# Tuning an antibody Fv against a phage tail protein

The target, a phage tail protein from Gammaproteobacteria: MTRGTDLTADIKANLELINPAAGYYTDLKGVFELRAAKDNQPMPFALLAWQDDATEKRGLRDAQRLRSYAVQGVFPSEAALADLEKFHFDVLRALGYGARVFGRPINAVIVGDSAEIEPAIDGSTKTTITITLEARYTEAYA

The starting Fv: VH: EVQLQQSGAELVKPGASVKISCKASGYTFTDAAINWVKQSRGKSLEWIGYITPENGNTNYNQRFKGKATLTVDKSSSTAYIQLNSLTSEDSAVYYCARVRIPDGKLEAYWGQGTSVTVSS VL: DIVMTQTTSSLSASLGDRVTISCRASQDIALALNWYQQKPDGTVKLLLYYNNNLASGVPSRFSGSGSGTDYSLTISNLEPEDIATYYCQQVRKLPWTFGGGTKLEIK

A model of the two together, with the target as the first chain:
Amino acid sequence: MTRGTDLTADIKANLELINPAAGYYTDLKGVFELRAAKDNQPMPFALLAWQDDATEKRGLRDAQRLRSYAVQGVFPSEAALADLEKFHFDVLRALGYGARVFGRPINAVIVGDSAEIEPAIDGSTKTTITITLEARYTEAYA
Amino acid sequence: EVQLQQSGAELVKPGASVKISCKASGYTFTDAAINWVKQSRGKSLEWIGYITPENGNTNYNQRFKGKATLTVDKSSSTAYIQLNSLTSEDSAVYYCARVRIPDGKLEAYWGQGTSVTVSS
Amino acid sequence: DIVMTQTTSSLSASLGDRVTISCRASQDIALALNWYQQKPDGTVKLLLYYNNNLASGVPSRFSGSGSGTDYSLTISNLEPEDIATYYCQQVRKLPWTFGGGTKLEIK
């Protein structure tokens, strides 16, 4: 496994801790990489992917990399704005915003985040919130 | 101080129903879900499900669907579990528990437990 | 469901001793493991969450370790109030599941 692959797995594992039984707000039904969710997946659920991964510093045997993850919460069209806001809060909390990780250690530094609420596809059956997380990590090539 | 005070022990006949209360105090009732846990004699603890008091939404362990029904009364800050069609296998101690994550720190508080004995 | 196994069902130890209680998961739970203390009167208290984080008000003589599928609770310098049954719980995946418990008695 590469360090980039481990980073994705650790982020996913920590997002999978989000549920009300564990003290979070969101009743998250699942976390899926890319578009692995089935058409009938109960909502809300999250999609995890990264959009960019670029070298910041190149060393002799390693590189410091900046990777932009996207965590997209998929909600029913009737969801309240507060529900999306609570999901946003839960995601940042689960990933230990700052440096405090609640759950599996994430071998990266989250150096930035942003969020955008987007209308769903035509027909308004879904609403989404996309949380972008900029993760700085080191990959080893030798 | 956070407290979860459960109703008293129940002795019931097979086929009956029972409703156990869990009264919350020392925090805002709608801020956290209430979990329910079963402990049978000589067996481990089993998670039954949770209810979110703000909206009444529930999530059940599949093993308890049809057996257990979780409800809340916000005006009295009380959560309930109703157990239906009781058999001797339902004889256990039932706990409510509250979990929350204030300031990145996990807190868990349990009620004192309610003993249910099903006998003919 | 993830099966949690505590192979030692009871222990006997002396005051001041150091004891270790083991817990094994049927699959990798990625540190998502809590430890609970249940007193003889039935009172349940969280000791450790997510493997090695002490719950509020829990003395530092309690500690957790492990990874993957194998975890342990260590109690150093045993005190009389440590007479209890100790349960591990995985919180990786619903439904949450518990180990069978380890009863600790002090000689």

The site centres on the target's N19 to D27 loop, with helical residues such as E16, L17 and R93 and a second loop carrying F102. Binder residues are marked VH or VL, and unmarked ones are the target's. Numbering runs sequentially along each chain.

All structures and outcomes come from computational prediction, not measurement.

## Round 1: VH I101->F / VL K93->S

Problem: VH I101, in CDR-H3, touches G23, Y24 and F102, and its backbone hydrogen-bonds to R93. VL K93 has no steady contact. What do a ring and a serine do?

Solution: Predicted binding is about level, so the start remains the incumbent. The ring adds packing on R93, but the hydrogen bond and VL contacts with R104 disappear, possibly offsetting it.

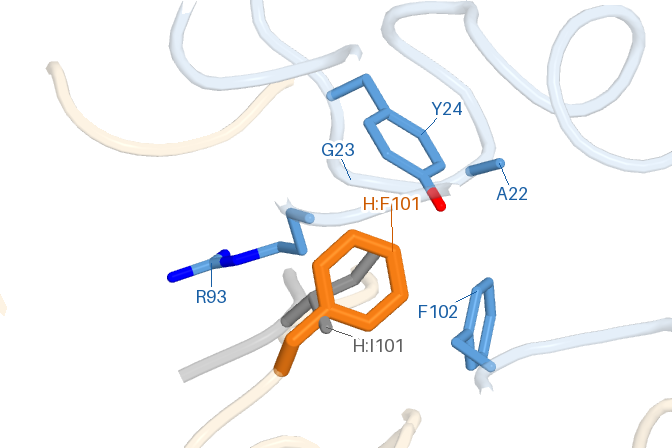
VH I101->F near Y24, R93 and F102, with the old side chain gray, the new orange and target residues blue. The close-ups each come from a single predicted structure, whose polar contacts are dashed; the text counts only contacts that most of the models share.

## Round 2: VL A30->L / VL V91->F

Problem: VL A30 in CDR-L1 rests on R104, and VL V91 in CDR-L3 grazes L17. How do larger hydrophobic groups fare?

Solution: The pair is expected to help and is carried forward. Leucine keeps R104 and phenylalanine settles against L17. Fuller packing may outweigh the loss of VL D28's salt bridge to R104.

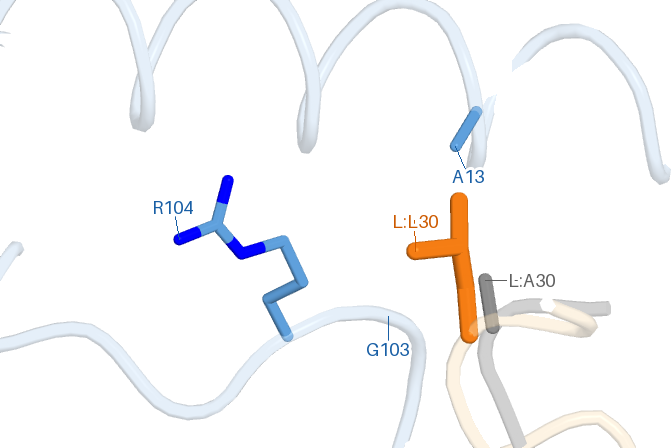
VL A30->L beside A13, G103 and R104.

## Round 3: VH I34->M / VH I101->F

Problem: VH I34 has no steady contact, and VH I101 now leans on Y24. What follows from replacing both?

Solution: The changes are predicted to be harmless, but the incumbent stays. Phenylalanine also reaches G23, R93 and F102, so extra contacts need not mean a gain.

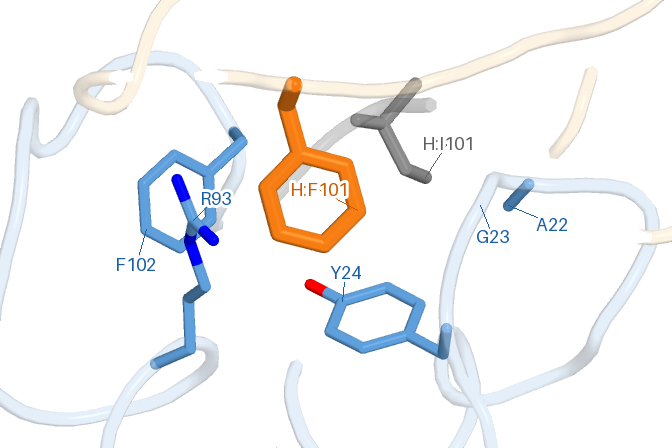
VH I101->F near Y24, R93 and F102, with the old binder laid onto the new pose.

## Round 4: VL K93->S / VL L94->S / VL P95->S

Problem: In this CDR-L3 stretch, only VL L94 meets the target, brushing N19 and A21. What does a run of serines do?

Solution: Predicted binding is far weaker. VL S94 contacts N19, but VH N35 loses its hydrogen bond to A21 and VL F91 leaves L17. Removing proline may loosen the loop.

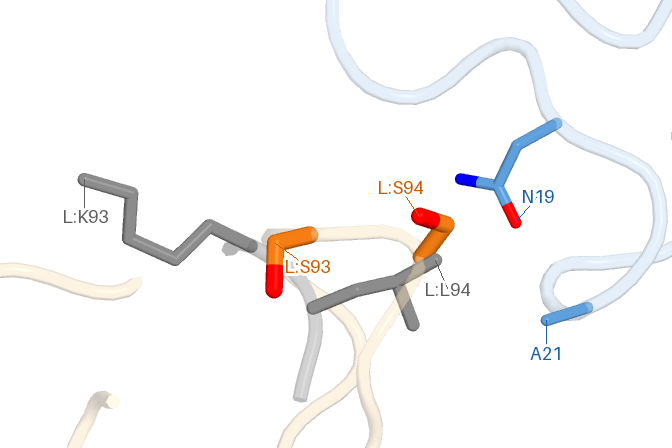
VL L94->S / VL K93->S beside N19 and A21.

## Round 5: VH E54->Y / VH D103->F / VL Y50->F

Problem: VH E54 forms a salt bridge with K86, VH D103 lacks a steady partner, and VL Y50 lies against L17 and F102. Does lower polarity matter?

Solution: The prediction hardly moves, and the incumbent stays. The salt bridge and VL contact with F102 fade, perhaps balanced by new packing elsewhere on N19 and P20.

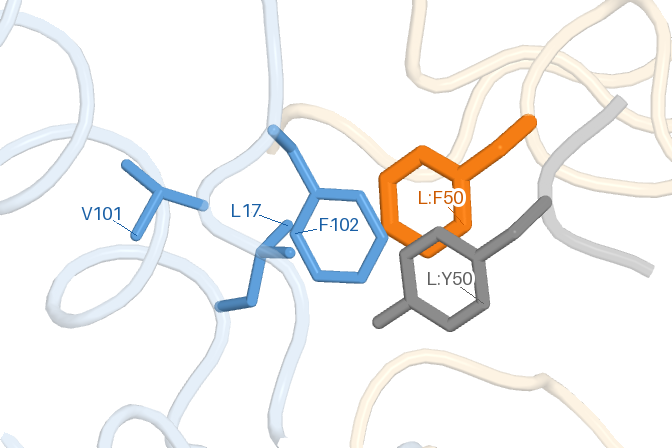
VL Y50->F beside L17, V101 and F102.

## Round 6: VH R100->G / VH I101->F

Problem: VH R100 skims G23, and VH I101 touches Y24. What happens with glycine next to the ring?

Solution: This better predicted binder becomes the incumbent. VH F101 meets G23 and R93, and VH V99 gains G23. Since the ring brings no gain in rounds 1 and 3, glycine may let CDR-H3 settle, or remove an unfavorable positive charge.

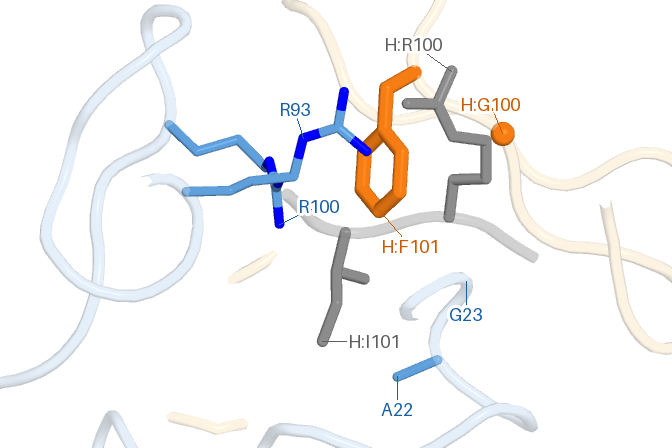
VH I101->F / VH R100->G near target G23, R93 and R100, with the old binder laid onto the new pose.

## Round 7: VH E54->Y / VH G104->N / VL L31->M

Problem: VH E54, in CDR-H2, pairs with K86, while VH G104 grazes A99 and VL L31 grazes R104. How do these replacements compare?

Solution: They bring a large predicted loss. Tyrosine trades the salt bridge for a hydrogen bond to D83, and VL R92 loses A13. Round 5 tolerates this tyrosine, so the other changes or the altered CDR-H3 may be responsible.

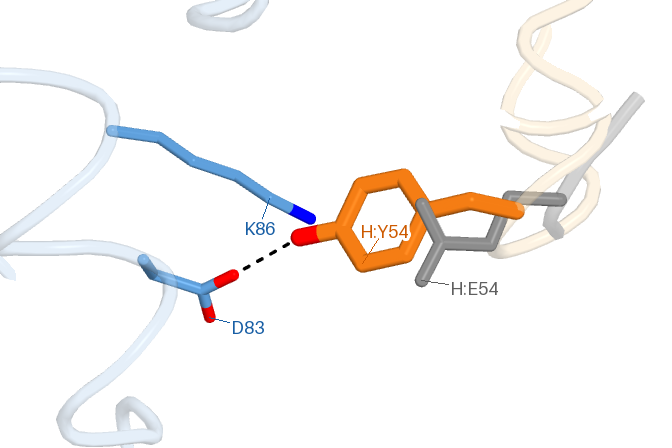
VH E54->Y beside D83 and K86.

## Round 8: VH A33->L / VL F91->Y

Problem: VH A33, in CDR-H1, sits against P20, and VL F91 against L17. What comes of enlarging both?

Solution: This is expected to hurt badly, and no reliable complex emerges. Leucine may crowd P20, or the hydroxyl may suit its nonpolar surroundings poorly.

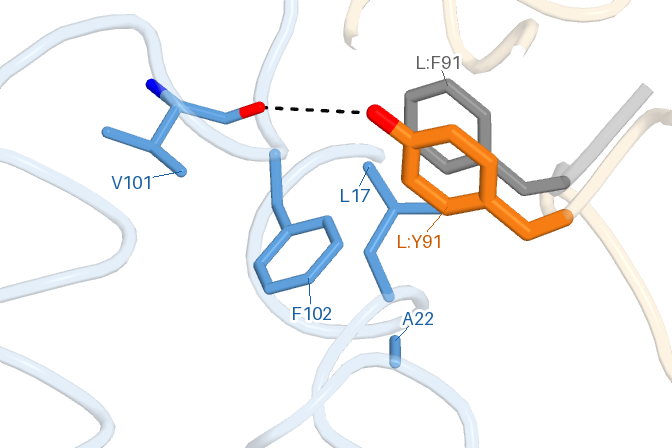
VL F91->Y with L17, A22 and F102.

## Round 9: VL N53->Q / VL R92->K

Problem: VL N53 brushes V101. VL R92 forms a salt bridge with E16 and hydrogen-bonds to A13's backbone. Are similar side chains interchangeable here?

Solution: The variant is a poorer predicted binder. Glutamine finds no steady contact, and lysine merely skims E16 and L17. Arginine's broad guanidinium group probably offers more than charge alone.

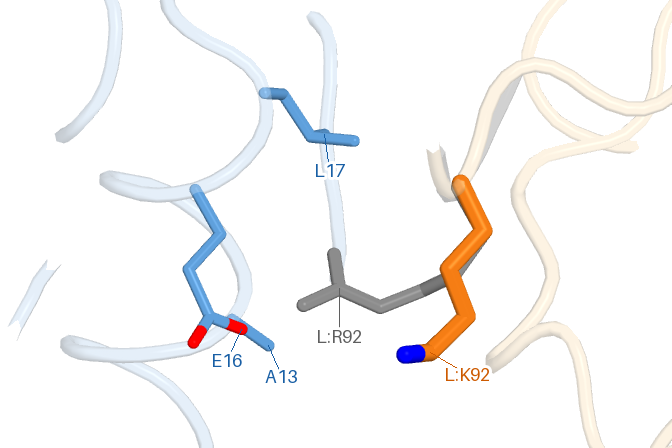
VL R92->K beside A13, E16 and L17.

## Round 10: VH K105->E / VL I29->K / VL K93->S

Problem: None of these residues steadily touches the target. What does rearranging their charges do?

Solution: Predicted binding is stronger, and all three changes join the incumbent. VH E105 forms a salt bridge with target R100, which also gains a hydrogen bond from VL Y49. Charge complementarity is the likely reason, though no change is tested alone.

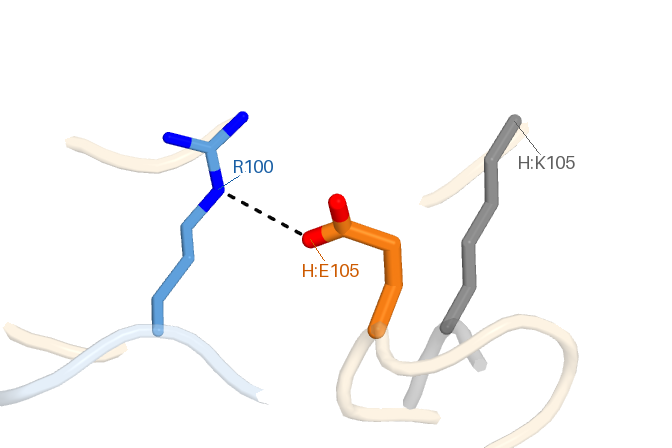
VH K105->E beside target R100.

## Round 11: VL L30->F / VL Y50->S

Problem: VL L30 contacts A9, A13 and R104, while VL Y50 in CDR-L2 covers L17, R100 and F102. What if one gains a ring and the other loses one?

Solution: The exchange is predicted to be harmful. Phenylalanine adds G103, but serine keeps only F102, and VL Y49 loses its hydrogen bond. Serine probably leaves too much surface uncovered.

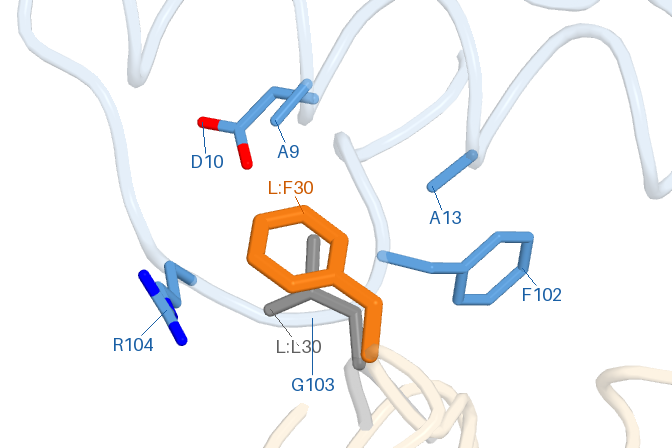
VL L30->F near A9, A13, G103 and R104.

## Round 12: VH V99->L / VL L31->S / VL F91->H

Problem: VH V99 lies on A22 and G23, VL L31 brushes F102, and VL F91 now rests on A22. How does this reshaping fare?

Solution: A large predicted loss follows. Leucine misses G23 and histidine makes only glancing contacts, although serine reaches R104. The patch around A22 may need a close nonpolar fit.

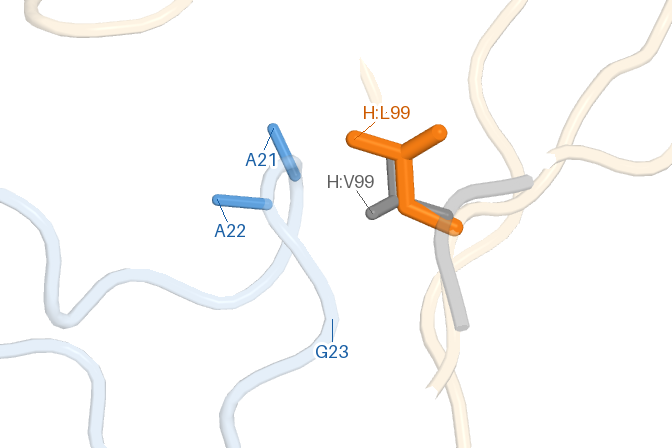
VH V99->L beside A21, A22 and G23.

## Round 13: VH Y50->F / VH F101->I

Problem: VH Y50, in CDR-H2, covers P20 and A21 and hydrogen-bonds to D27. VH F101 touches G23, Y24 and R93. What does trimming both do?

Solution: Predicted binding is much weaker. VH F50 keeps the packing but cannot hydrogen-bond to D27, and isoleucine swaps G23 for F102. Either could contribute.

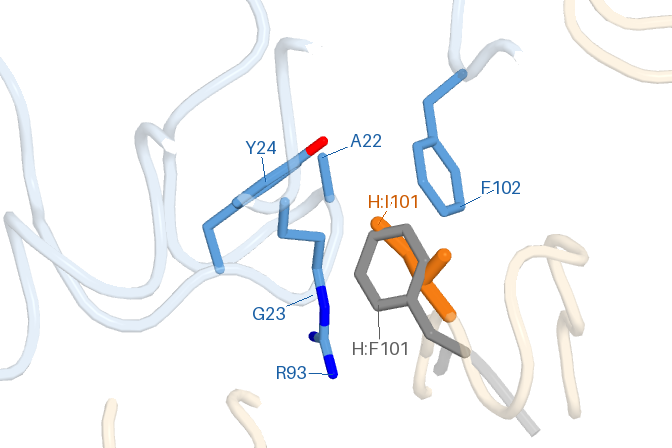
VH F101->I near G23, Y24, R93 and F102.

## Round 14: VH Y50->I / VH D103->E / VH E105->R

Problem: VH Y50 holds P20, A21 and D27, VH D103 grazes G98, and VH E105 pairs with target R100. What is the effect of changing all three?

Solution: The result is a far poorer predicted binder, with no trustworthy placement. Isoleucine lacks the hydroxyl for D27, and arginine would plausibly repel target R100.

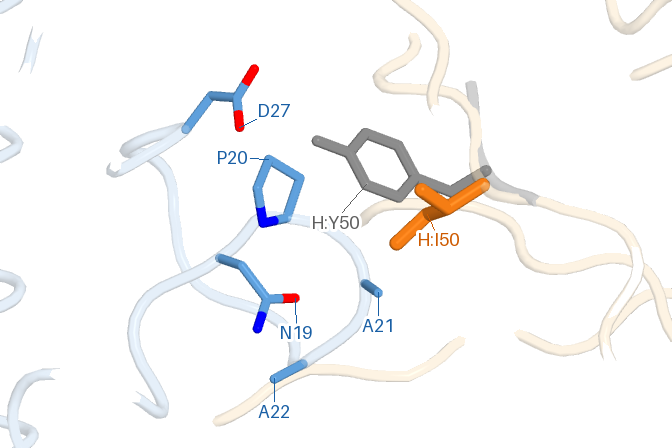
VH Y50->I near P20, A21 and D27, with the variant laid onto the earlier design's pose.

## Round 15: VH Y50->F / VH G104->Y / VL N51->D

Problem: VH Y50 hydrogen-bonds to D27, VH G104 skims G98 through R100, and VL N51 has no steady contact. How does this combination compare?

Solution: It is predicted to be very harmful. VH Y104 reaches F102, but the D27 hydrogen bond and R100 salt bridge vanish. Bulk in place of glycine may displace neighboring VH E105.

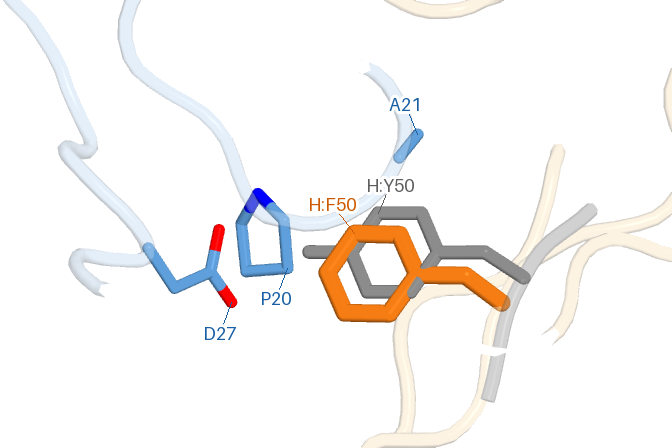
VH Y50->F beside P20, A21 and D27.

## Round 16: VH A33->G / VH F101->H

Problem: VH A33 meets P20, and VH F101 meets G23, Y24 and R93. What do glycine and a more polar ring bring?

Solution: They are expected to hurt greatly. Glycine scarcely reaches P20, histidine retains only Y24, and the R100 salt bridge goes. Reduced nonpolar packing is a plausible cause.

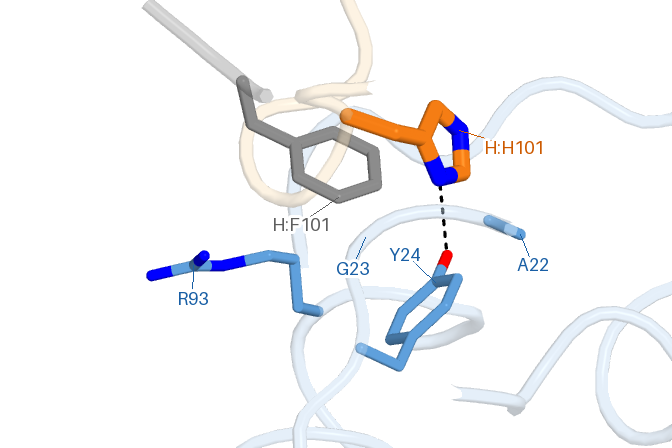
VH F101->H near G23, Y24 and R93.

## Round 17: VH Y50->D / VH V99->W

Problem: VH Y50 engages P20, A21 and D27, while VH V99 lies on A22 and G23. How do an acid and a large ring fare?

Solution: The predicted loss is large. Aspartate keeps only A21 and tryptophan only A22. The acid may repel D27, and the ring may crowd the loop.

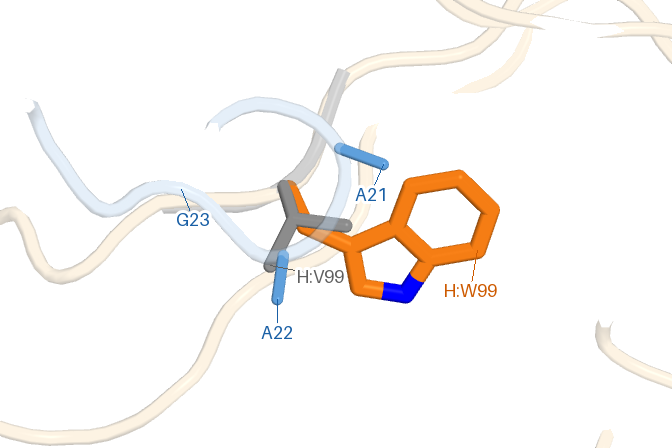
VH V99->W beside A21, A22 and G23.

## The resulting design

The best design is the round 10 incumbent, a far better predicted binder than the start. It carries VH R100->G / VH I101->F / VH K105->E / VL I29->K / VL A30->L / VL V91->F / VL K93->S.

Its sequence: VH: EVQLQQSGAELVKPGASVKISCKASGYTFTDAAINWVKQSRGKSLEWIGYITPENGNTNYNQRFKGKATLTVDKSSSTAYIQLNSLTSEDSAVYYCARVGFPDGELEAYWGQGTSVTVSS VL: DIVMTQTTSSLSASLGDRVTISCRASQDKLLALNWYQQKPDGTVKLLLYYNNNLASGVPSRFSGSGSGTDYSLTISNLEPEDIATYYCQQFRSLPWTFGGGTKLEIK

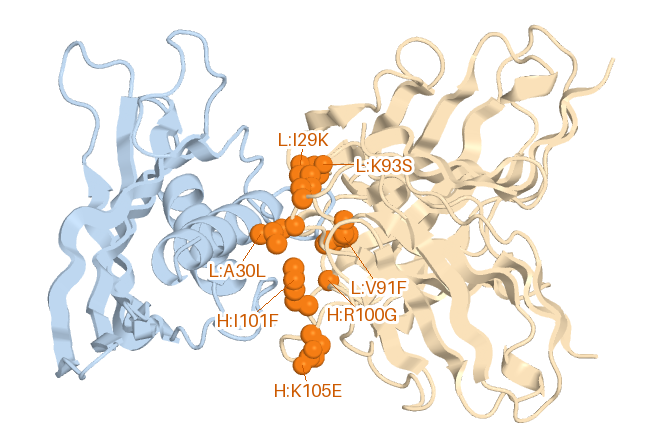
The final complex, with the target pale blue, the binder pale orange and changed side chains as orange spheres.

## What this target wants

The predictions favor a close nonpolar fit around P20 to G23, supplied by small VH A33 and VH V99 and aromatic VL F91 and VL W96. VH F101 is favored alongside VH G100. VL L30 and VL Y50 add packing on the helix and second loop.

Favored polar partners are VH Y50's hydroxyl for D27, VH N35 for the A21 backbone, VL R92 for E16 and VH E105 for target R100. VH E54 pairs with K86 but appears replaceable in one setting.

Because the changes come in groups, individual warnings are inferences. The predictions argue against replacing VH Y50, resizing VH A33, enlarging VH V99 or VH G104, making VL F91 more polar, shrinking VL Y50, or filling CDR-L3 with serines.